Side-chain substitutions in a minibinder against a leucine rich repeat protein

The starting design is a helical minibinder of 94 residues, set against a leucine rich repeat (LRR) protein from the FCB group. Every structure here is computed, and every effect rests on a model's assessment of the interface, with nothing measured.

Target, possibly one domain of the protein: MRNKLLILSCFLSISFWAQNTYVPDDNFEQALIDLGYDNVLDDYVLTSNITNVTSLQISNKGIQDLTGIESFTSLQQLFYIIMY

Starting binder: DVLAEVLEAFEEFRRAGERVIRRAERLRRDPESYRRAFEVAYGIARRLFREALSPGDGEERREALRRLRRLLRIFTQHMRRNDEALDEVERRLQ

Structure prediction before any mutation:
């Protein structure tokens, strides 16, 4: 019984992260909203919205943390440097 | 060997970051922003490297390392593009 509950809990956690990419930087998430890949600041973006993105232009957005970039599995070009 | 390729990609990234930061310092063109951008990307790459070395089977590890190698190349390309832009600025000042 305990092993089945532990396995189910692990499986449910994997299912959430398979559907959602954690994006803790609000400026990064807002940039994704501005580009049409996300719709609410809740620290997550649907992974299916970003897996096919090949070019990501997020310069001058004040982004301090690129956590979530690892889920952009088709990415070929990234522009993220903070320039004024 | 994919691990060796990842280590080479880390070195290429480090060199590209160092080059653009030093050029920005020379030109007094906001070197701290380039340094911060490098440190942010390097921190992500180091975390992913640590995570890739943890999985239980070798194919899962190799795939994680291939994804990291690709990401490091994207980071390196970005640093090189910025260095090229600063190089153009430097040439126009001469």
């Amino acid at each position: 019984m305990r092993n089945k509950l532990l396995i189910l809990s692990c499986f449910l956690s994997i299912s959430f992260w398979a559907q959602n990419t954690y994006v803790p930087d609000d400026n990064f998430e807002q940039a994704l909203i501005d580009l049409g890949y996300d719709n609410v600041l809740d620290d997550y973006v649907l992974t299916s919205n970003i897996t096919n993105v090949t070019s990501l232009q997020i310069s001058n957005k004040g982004i301090q943390d690129l956590t979530g970039i690892e889920s952009f599995t088709s990415l070929q070009q990234l522009f993220y440097i903070i320039m004024y | 060997d994919v691990l060796a390729e990842v280590l080479e990609a880390f070195e290429e990234f480090r060199r590209a970051g160092e080059r653009v930061i030093r050029r920005a310092e020379r030109l007094r063109r906001d070197p701290e922003s380039y340094r911060r951008a490098f440190e942010v990307a390097y921190g992500i790459a180091r975390r992913l490297f640590r995570e890739a070395l943890s999985p239980g089977d070798g194919e899962e590890r190799r795939e994680a390392l291939r994804r990291l190698r690709r990401l490091l190349r994207i980071f390196t390309q970005h640093m090189r593009r910025n260095d090229e832009a600063l190089d153009e600025v430097e040439r126009r000042l001469q």

The binder lays its second and third helices across target loops and a short strand. On helix 2, Y34 and A37 cover the target's Y80, I81 and M83, while V40, I44 and L48 follow the target from Q64 to E70. On helix 3, R70 and H78 hydrogen bond to the target's backbone, L71, I74 and F75 meet its I69, L75, Q76 and L78, and R81 and N82 rest on its F79 and I81.

Each round makes one substitution in the template, meaning the best binder so far.

1. R36Y replaces a helix 2 arginine that has no steady contact with the target. Under R36Y, predicted affinity goes down sharply. The variant has no reliable pose, and the starting contacts don't explain why.

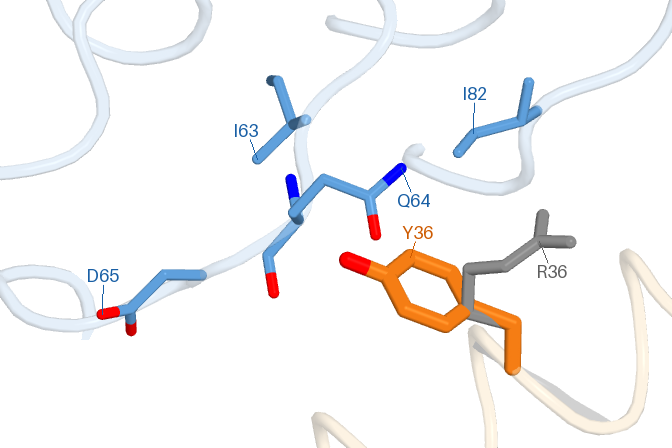
R36Y overlaid on the template's pose, with the old side chain gray, the new one orange, and target I63, Q64, D65 and I82 blue. Dashes in these pictures mark polar contacts in a single prediction; a bond that most other predictions lack is treated as absent in the text.

2. A37P changes a helix 2 alanine that touches target Y80 and I81 and makes a backbone hydrogen bond to that Y80. The variant shows a large loss of predicted affinity. The model cannot place it with confidence. Proline lacks an amide hydrogen and constrains the backbone, which this starting arrangement may not accommodate.

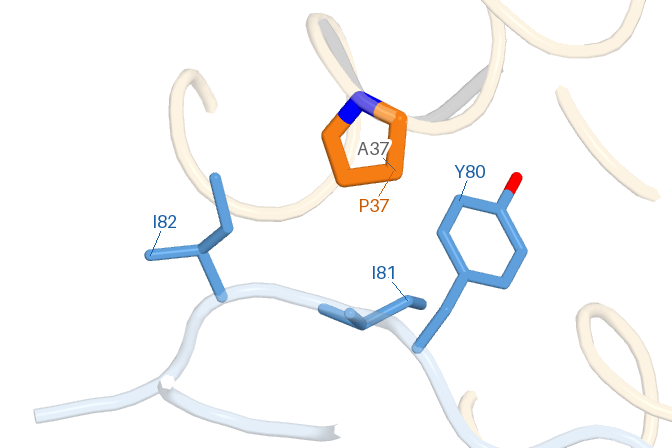
A37P overlaid on the template's pose, beside target Y80, I81 and I82.

3. F75S removes a helix 3 ring that leans on target L78. Honestly, the mutant looks like a big step backward in the prediction. No convincing complex emerges, probably because a small polar serine leaves that hydrophobic surface uncovered.

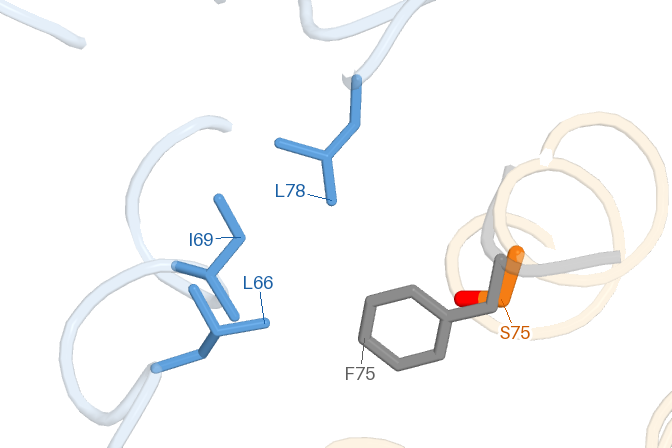
F75S superimposed on the template, with target L66, I69 and L78.

4. R70E reverses the charge of a helix 3 residue that hydrogen bonds to the backbone of target T73, S74 and L75. Computationally, this binder compares very unfavorably with the template. Its placement is uncertain. Glutamate cannot donate hydrogen bonds as arginine does, and its charge may sit badly near backbone carbonyls.

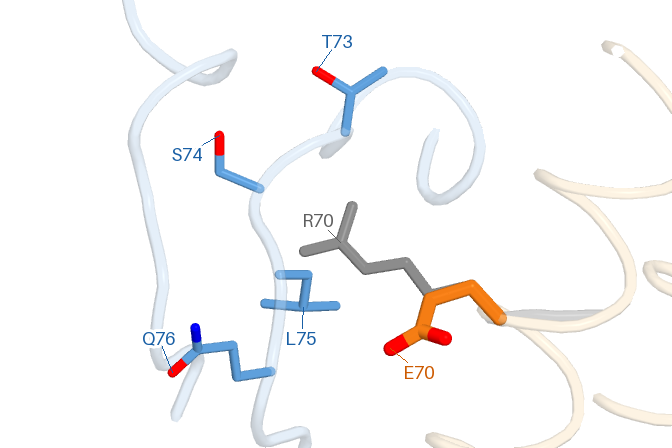
R70E superimposed on the template, near target T73, S74, L75 and Q76.

5. I74W enlarges a helix 3 residue lying against target L75 and Q76. In this variant, predicted recognition of the target is far poorer than in the template. There is no dependable pose to inspect, but tryptophan is plausibly too bulky for the space.

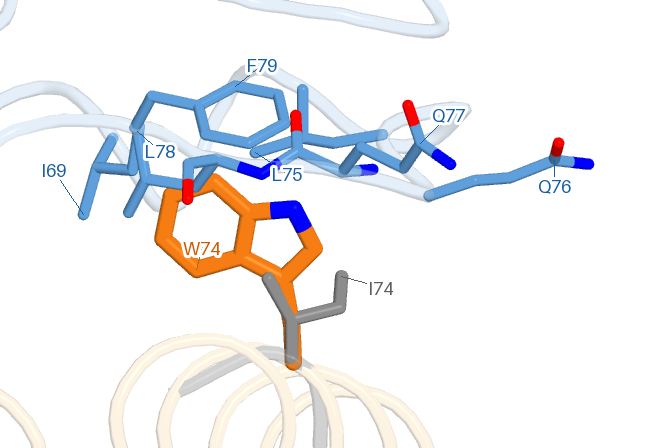
I74W laid onto the template's pose, facing target I69 and L75 through F79.

6. H78V replaces a helix 3 histidine that touches target L78 through I81 and hydrogen bonds to the backbone of target L78, Y80 and I81. H78V likely favors complex formation, by a large computed margin, and becomes the template. Valine touches just target L78 and Y80, while binder I44 gains target I69 and binder I74 gains target L78. Binder A37 and R70 lose their hydrogen bonds to target Y80 and L75, respectively, and binder V40 leaves target Q64. A compact nonpolar residue seems to let the hydrophobic faces settle together, outweighing the lost bonds.

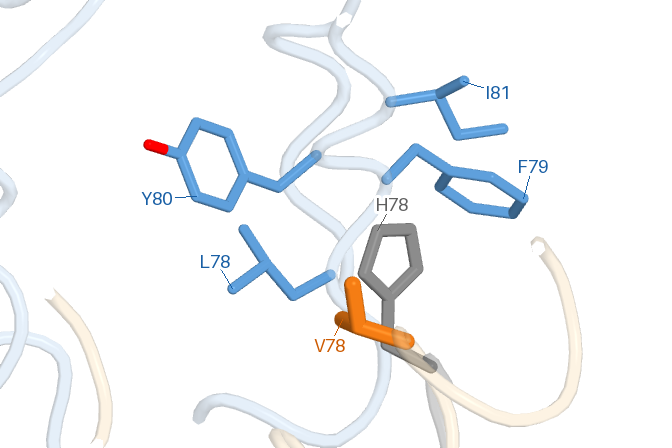
H78V with target L78, F79, Y80 and I81.

7. Y34E swaps out a helix 2 tyrosine resting on target M83. Under Y34E, modelled affinity goes down, so the template stays. Glutamate finds no lasting contact, presumably because a carboxylate is a poor substitute for an aromatic face against methionine.

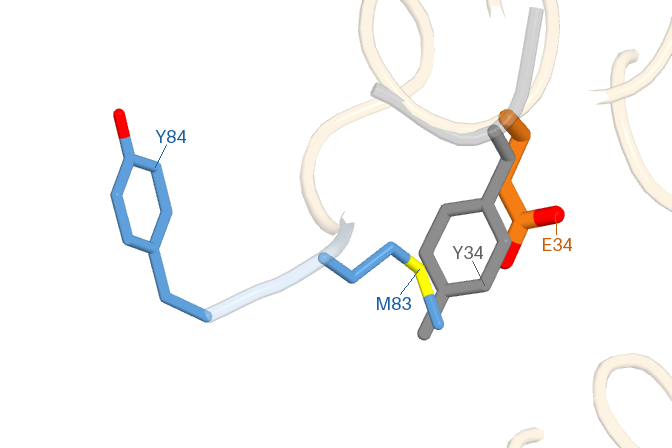
Y34E beside target M83 and Y84.

8. R70P changes the helix 3 arginine that now only grazes target T73 and L75. The result is approximate parity in predicted affinity, and it is not carried forward. Proline has no steady partner, though binder V40 regains target Q64. The arginine appears dispensable in this template, so round 4 may reflect either the negative charge or the earlier pose's reliance on its hydrogen bonds.

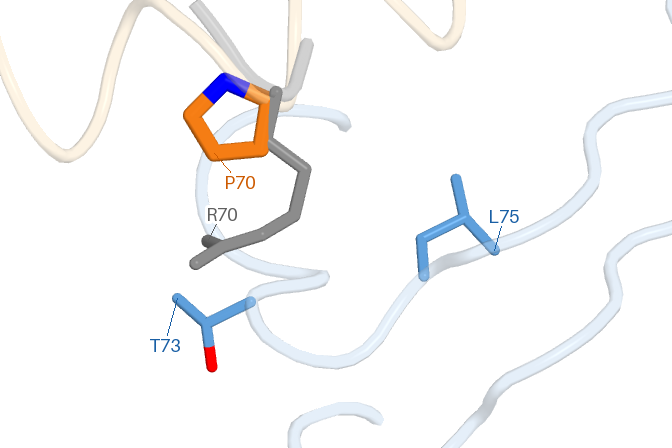
R70P near target T73 and L75.

9. A37Y puts a large ring where the binder's alanine touches target Y80. Honestly, the modelled mutant looks like a wash, and the template is unchanged. Tyrosine reaches target L66, Y80 and I82, and binder Y34, R67 and L71 pick up target I82, T73 and I69, respectively. However, binder V40, I44 and F75 let go of target L66, I69 and L78, so the gains and losses may simply cancel.

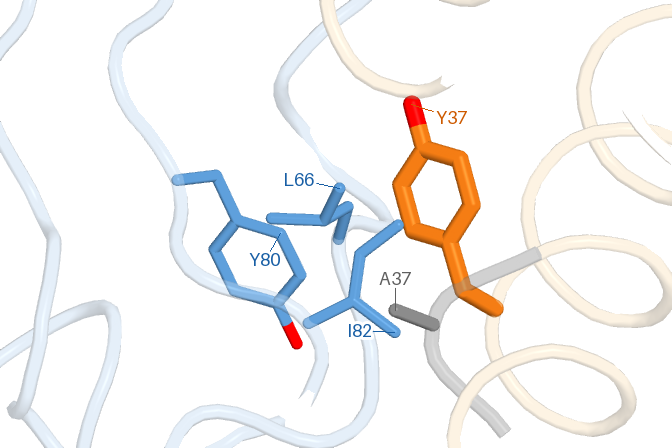
A37Y among target L66, Y80 and I82.

10. N82R lengthens a helix 3 residue that sits against target I81. Computationally, the binder carrying N82R binds much less favorably than the template. It has no trustworthy pose. A long, charged side chain probably fits poorly along this hydrophobic stretch.

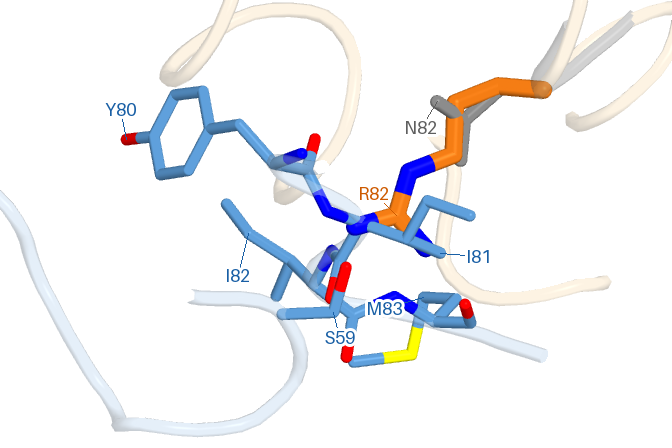
N82R overlaid on the template's pose, with target S59 and Y80 through M83.

11. I74H alters the helix 3 isoleucine now contacting target L75, Q76 and L78. Recognition of the target is predicted to be far poorer than in the template. The model again finds no firm placement. Together with I74W, this suggests that the target's leucines prefer an aliphatic partner to a flat ring.

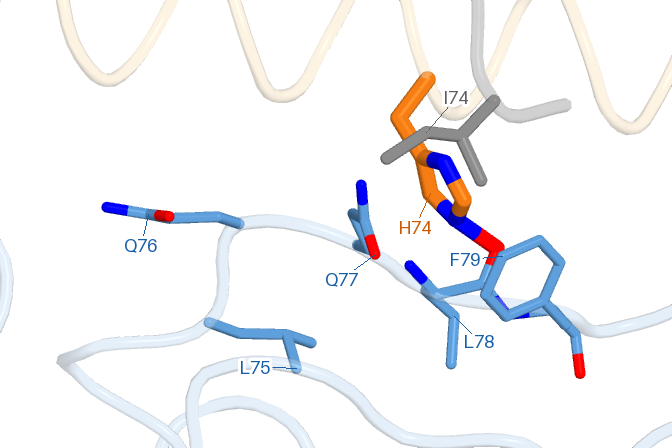
I74H facing target L75 through F79.

12. I44K puts a charge on helix 2 where isoleucine meets target L66 and I69. I44K likely disfavors complex formation, and the computed drop is large. No clear pose results, but burying an amino group against two nonpolar residues would be costly.

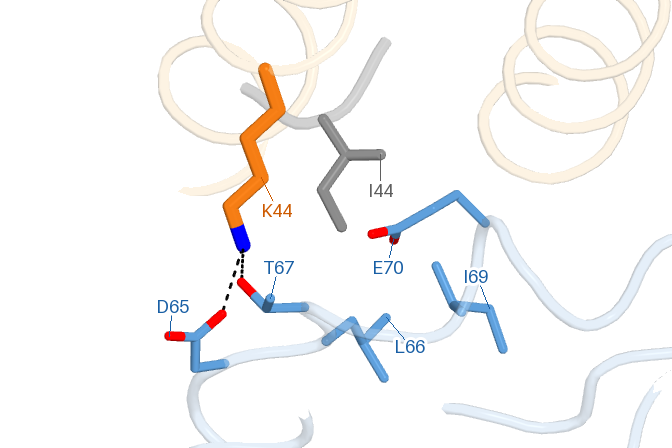
I44K with target D65, L66, T67, I69 and E70.

13. A41M extends a helix 2 alanine that has no consistent target contact. Under A41M, predicted affinity goes up, and the substitution joins H78V in the template. Methionine reaches target Y80, and its flexible, nonpolar chain probably fills space that alanine leaves empty.

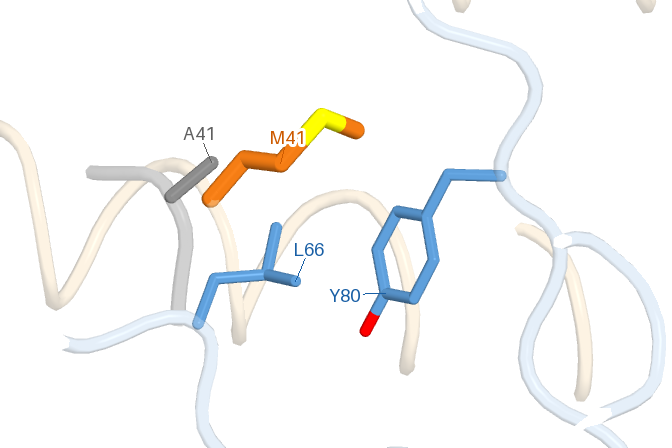
A41M with target L66 and Y80.

14. S33R replaces a helix 2 serine that just brushes target I82. The variant comes out near parity in predicted affinity, so serine stays. Arginine lies against target I82 and M83, while binder V40, I44 and R67 gain target D65, E70 and T73, respectively. The added contacts don't explain the flat result.

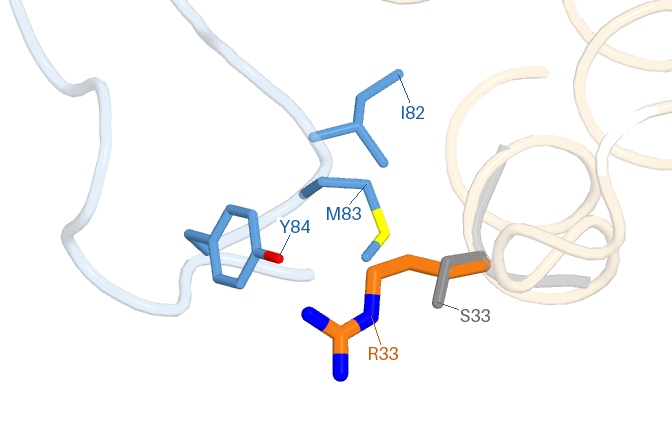
S33R near target I82, M83 and Y84, with the old binder laid onto the new pose.

15. A37P is now made in the template carrying H78V and A41M, where the alanine touches target I82. Honestly, the mutant looks like an improvement in the prediction, and it becomes the template. Proline contacts target Y80 and I82, binder V40 and I44 gain target D65 and E70, and binder M41 gives up target Y80. Unlike in round 2, the alanine being replaced has no backbone hydrogen bond to the target, so the ring may now add packing at less cost. An early result need not hold once the interface has shifted.

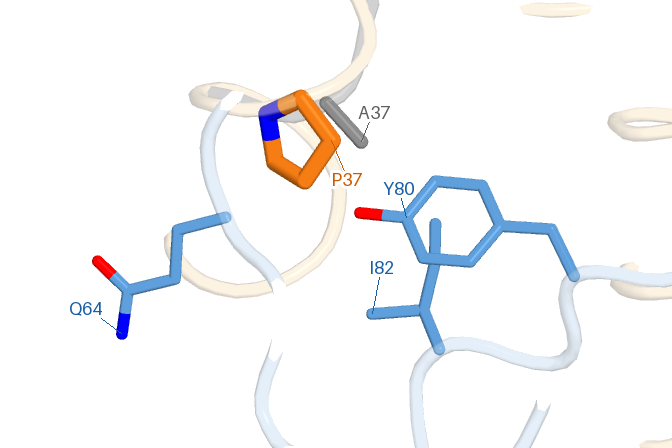
A37P near target Q64, Y80 and I82, with the old binder laid onto the new pose.

16. V40S puts a hydroxyl on helix 2 where valine lies against target D65. Computationally, this binder compares favorably with the template and replaces it. Serine hydrogen bonds to target D65 and the backbone of target L66, while binder S33 loses touch with target M83. The likely gain comes from giving those polar groups a partner, which valine cannot do.

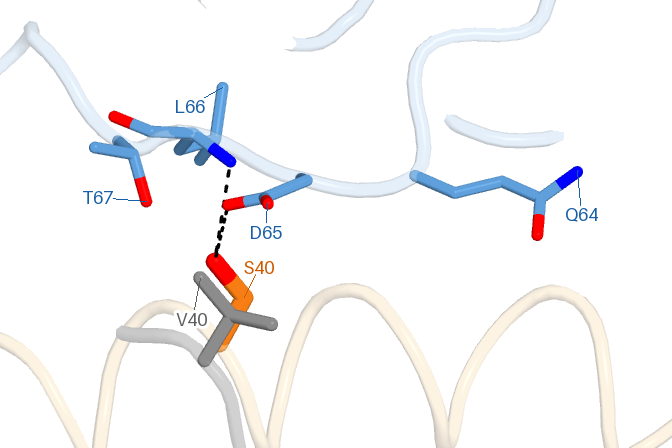
V40S beside target Q64, D65, L66 and T67.

17. V78Y restores a ring on helix 3 where valine contacts target L78 and Y80. In this variant, modelled recognition is far poorer than in the template. Tyrosine keeps both partners, but binder R29 loses its hydrogen bond to the backbone of target Y84, and binder D30 and Y34 come off target M83. The extra bulk may push that end of the target away, consistent with valine also outdoing histidine here.

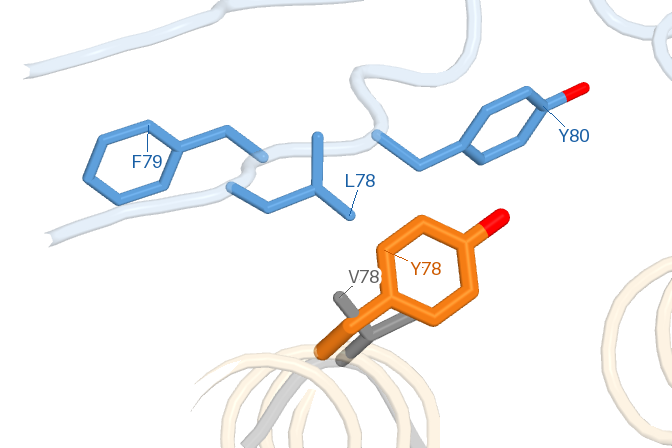
V78Y against target L78, F79 and Y80.

18. R81H shortens a helix 3 residue that rests on target F79 and hydrogen bonds to the backbone of target L78. The prediction is that R81H leaves complex formation about unaffected, and arginine is retained. Histidine only skims target I81, which suggests that the arginine's contacts contribute little overall.

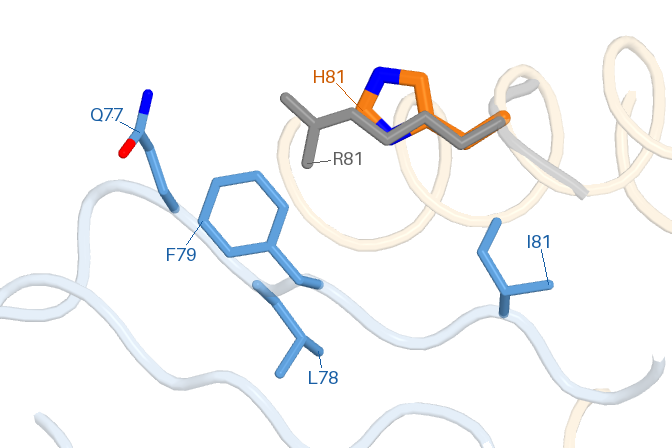
R81H with target Q77, L78, F79 and I81.

19. I44R replaces the helix 2 isoleucine now touching target L66 and E70. Under I44R, expected affinity goes down steeply. Arginine contacts target T67 and forms a salt bridge with target E70, but binder R47 loses its own bridge to that glutamate. The binder apparently trades one salt bridge for another while giving up nonpolar contact with target L66, a loss that could also account for I44K.

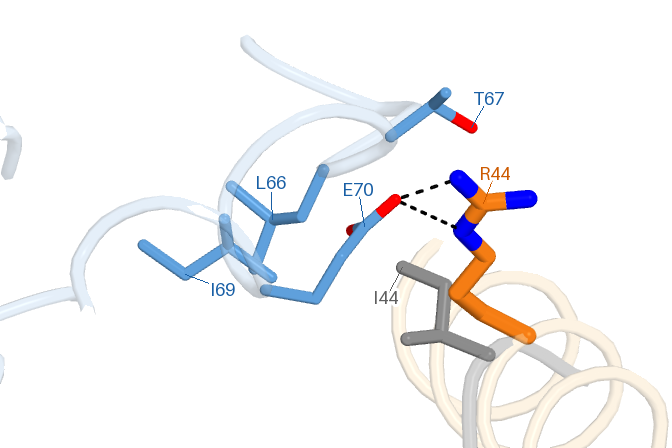
I44R with target L66, T67, I69 and E70.

The best design is the template from round 16, carrying A37P, V40S, A41M and H78V. It is predicted to bind far better than the start, and its interface is modelled with confidence.

Final binder: DVLAEVLEAFEEFRRAGERVIRRAERLRRDPESYRRPFESMYGIARRLFREALSPGDGEERREALRRLRRLLRIFTQVMRRNDEALDEVERRLQ

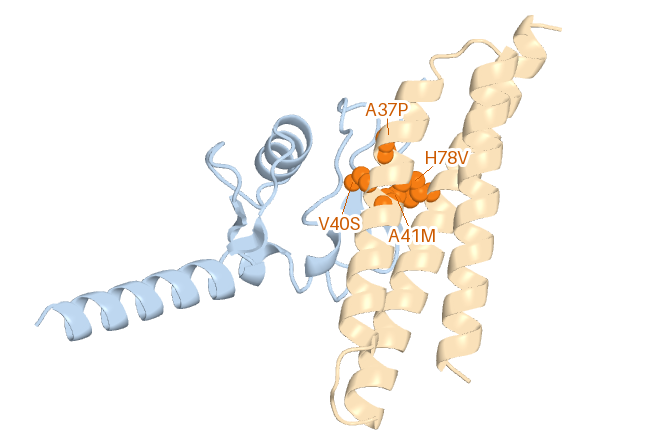
The final complex, with the target pale blue, the binder pale orange and the side chains that differ from the start as orange spheres.

For this target, the predictions favor a nonpolar center of well-fitted side chains over its L66, I69, L75, L78 and Y80. On binder helix 3, that means a compact valine at 78, an aliphatic residue at 74 and a large hydrophobe at 75. On helix 2, it means isoleucine at 44 and methionine at 41, which ends up against target L66. Proline at binder position 37 helps with V78 and M41 in place, though it hurts in the starting design.

Around that center, the predictions favor a small hydrogen bonding residue at binder position 40 for target D65 and the neighboring backbone, and tyrosine at 34 for target M83. They also favor keeping binder N82, which finally hydrogen bonds to the backbone of target Y80 and I82, and binder R36, which finally hydrogen bonds to target Q64. Binder positions 33 and 81 tolerate the substitutions tried, and 70 accepts proline after H78V.

The changes to avoid in the binder, going by these predictions, are aromatic rings at 74 or 78, positive charge at 44 or 82, serine at 75, tyrosine at 36, and glutamate at 34 or, at least in the starting pose, at 70.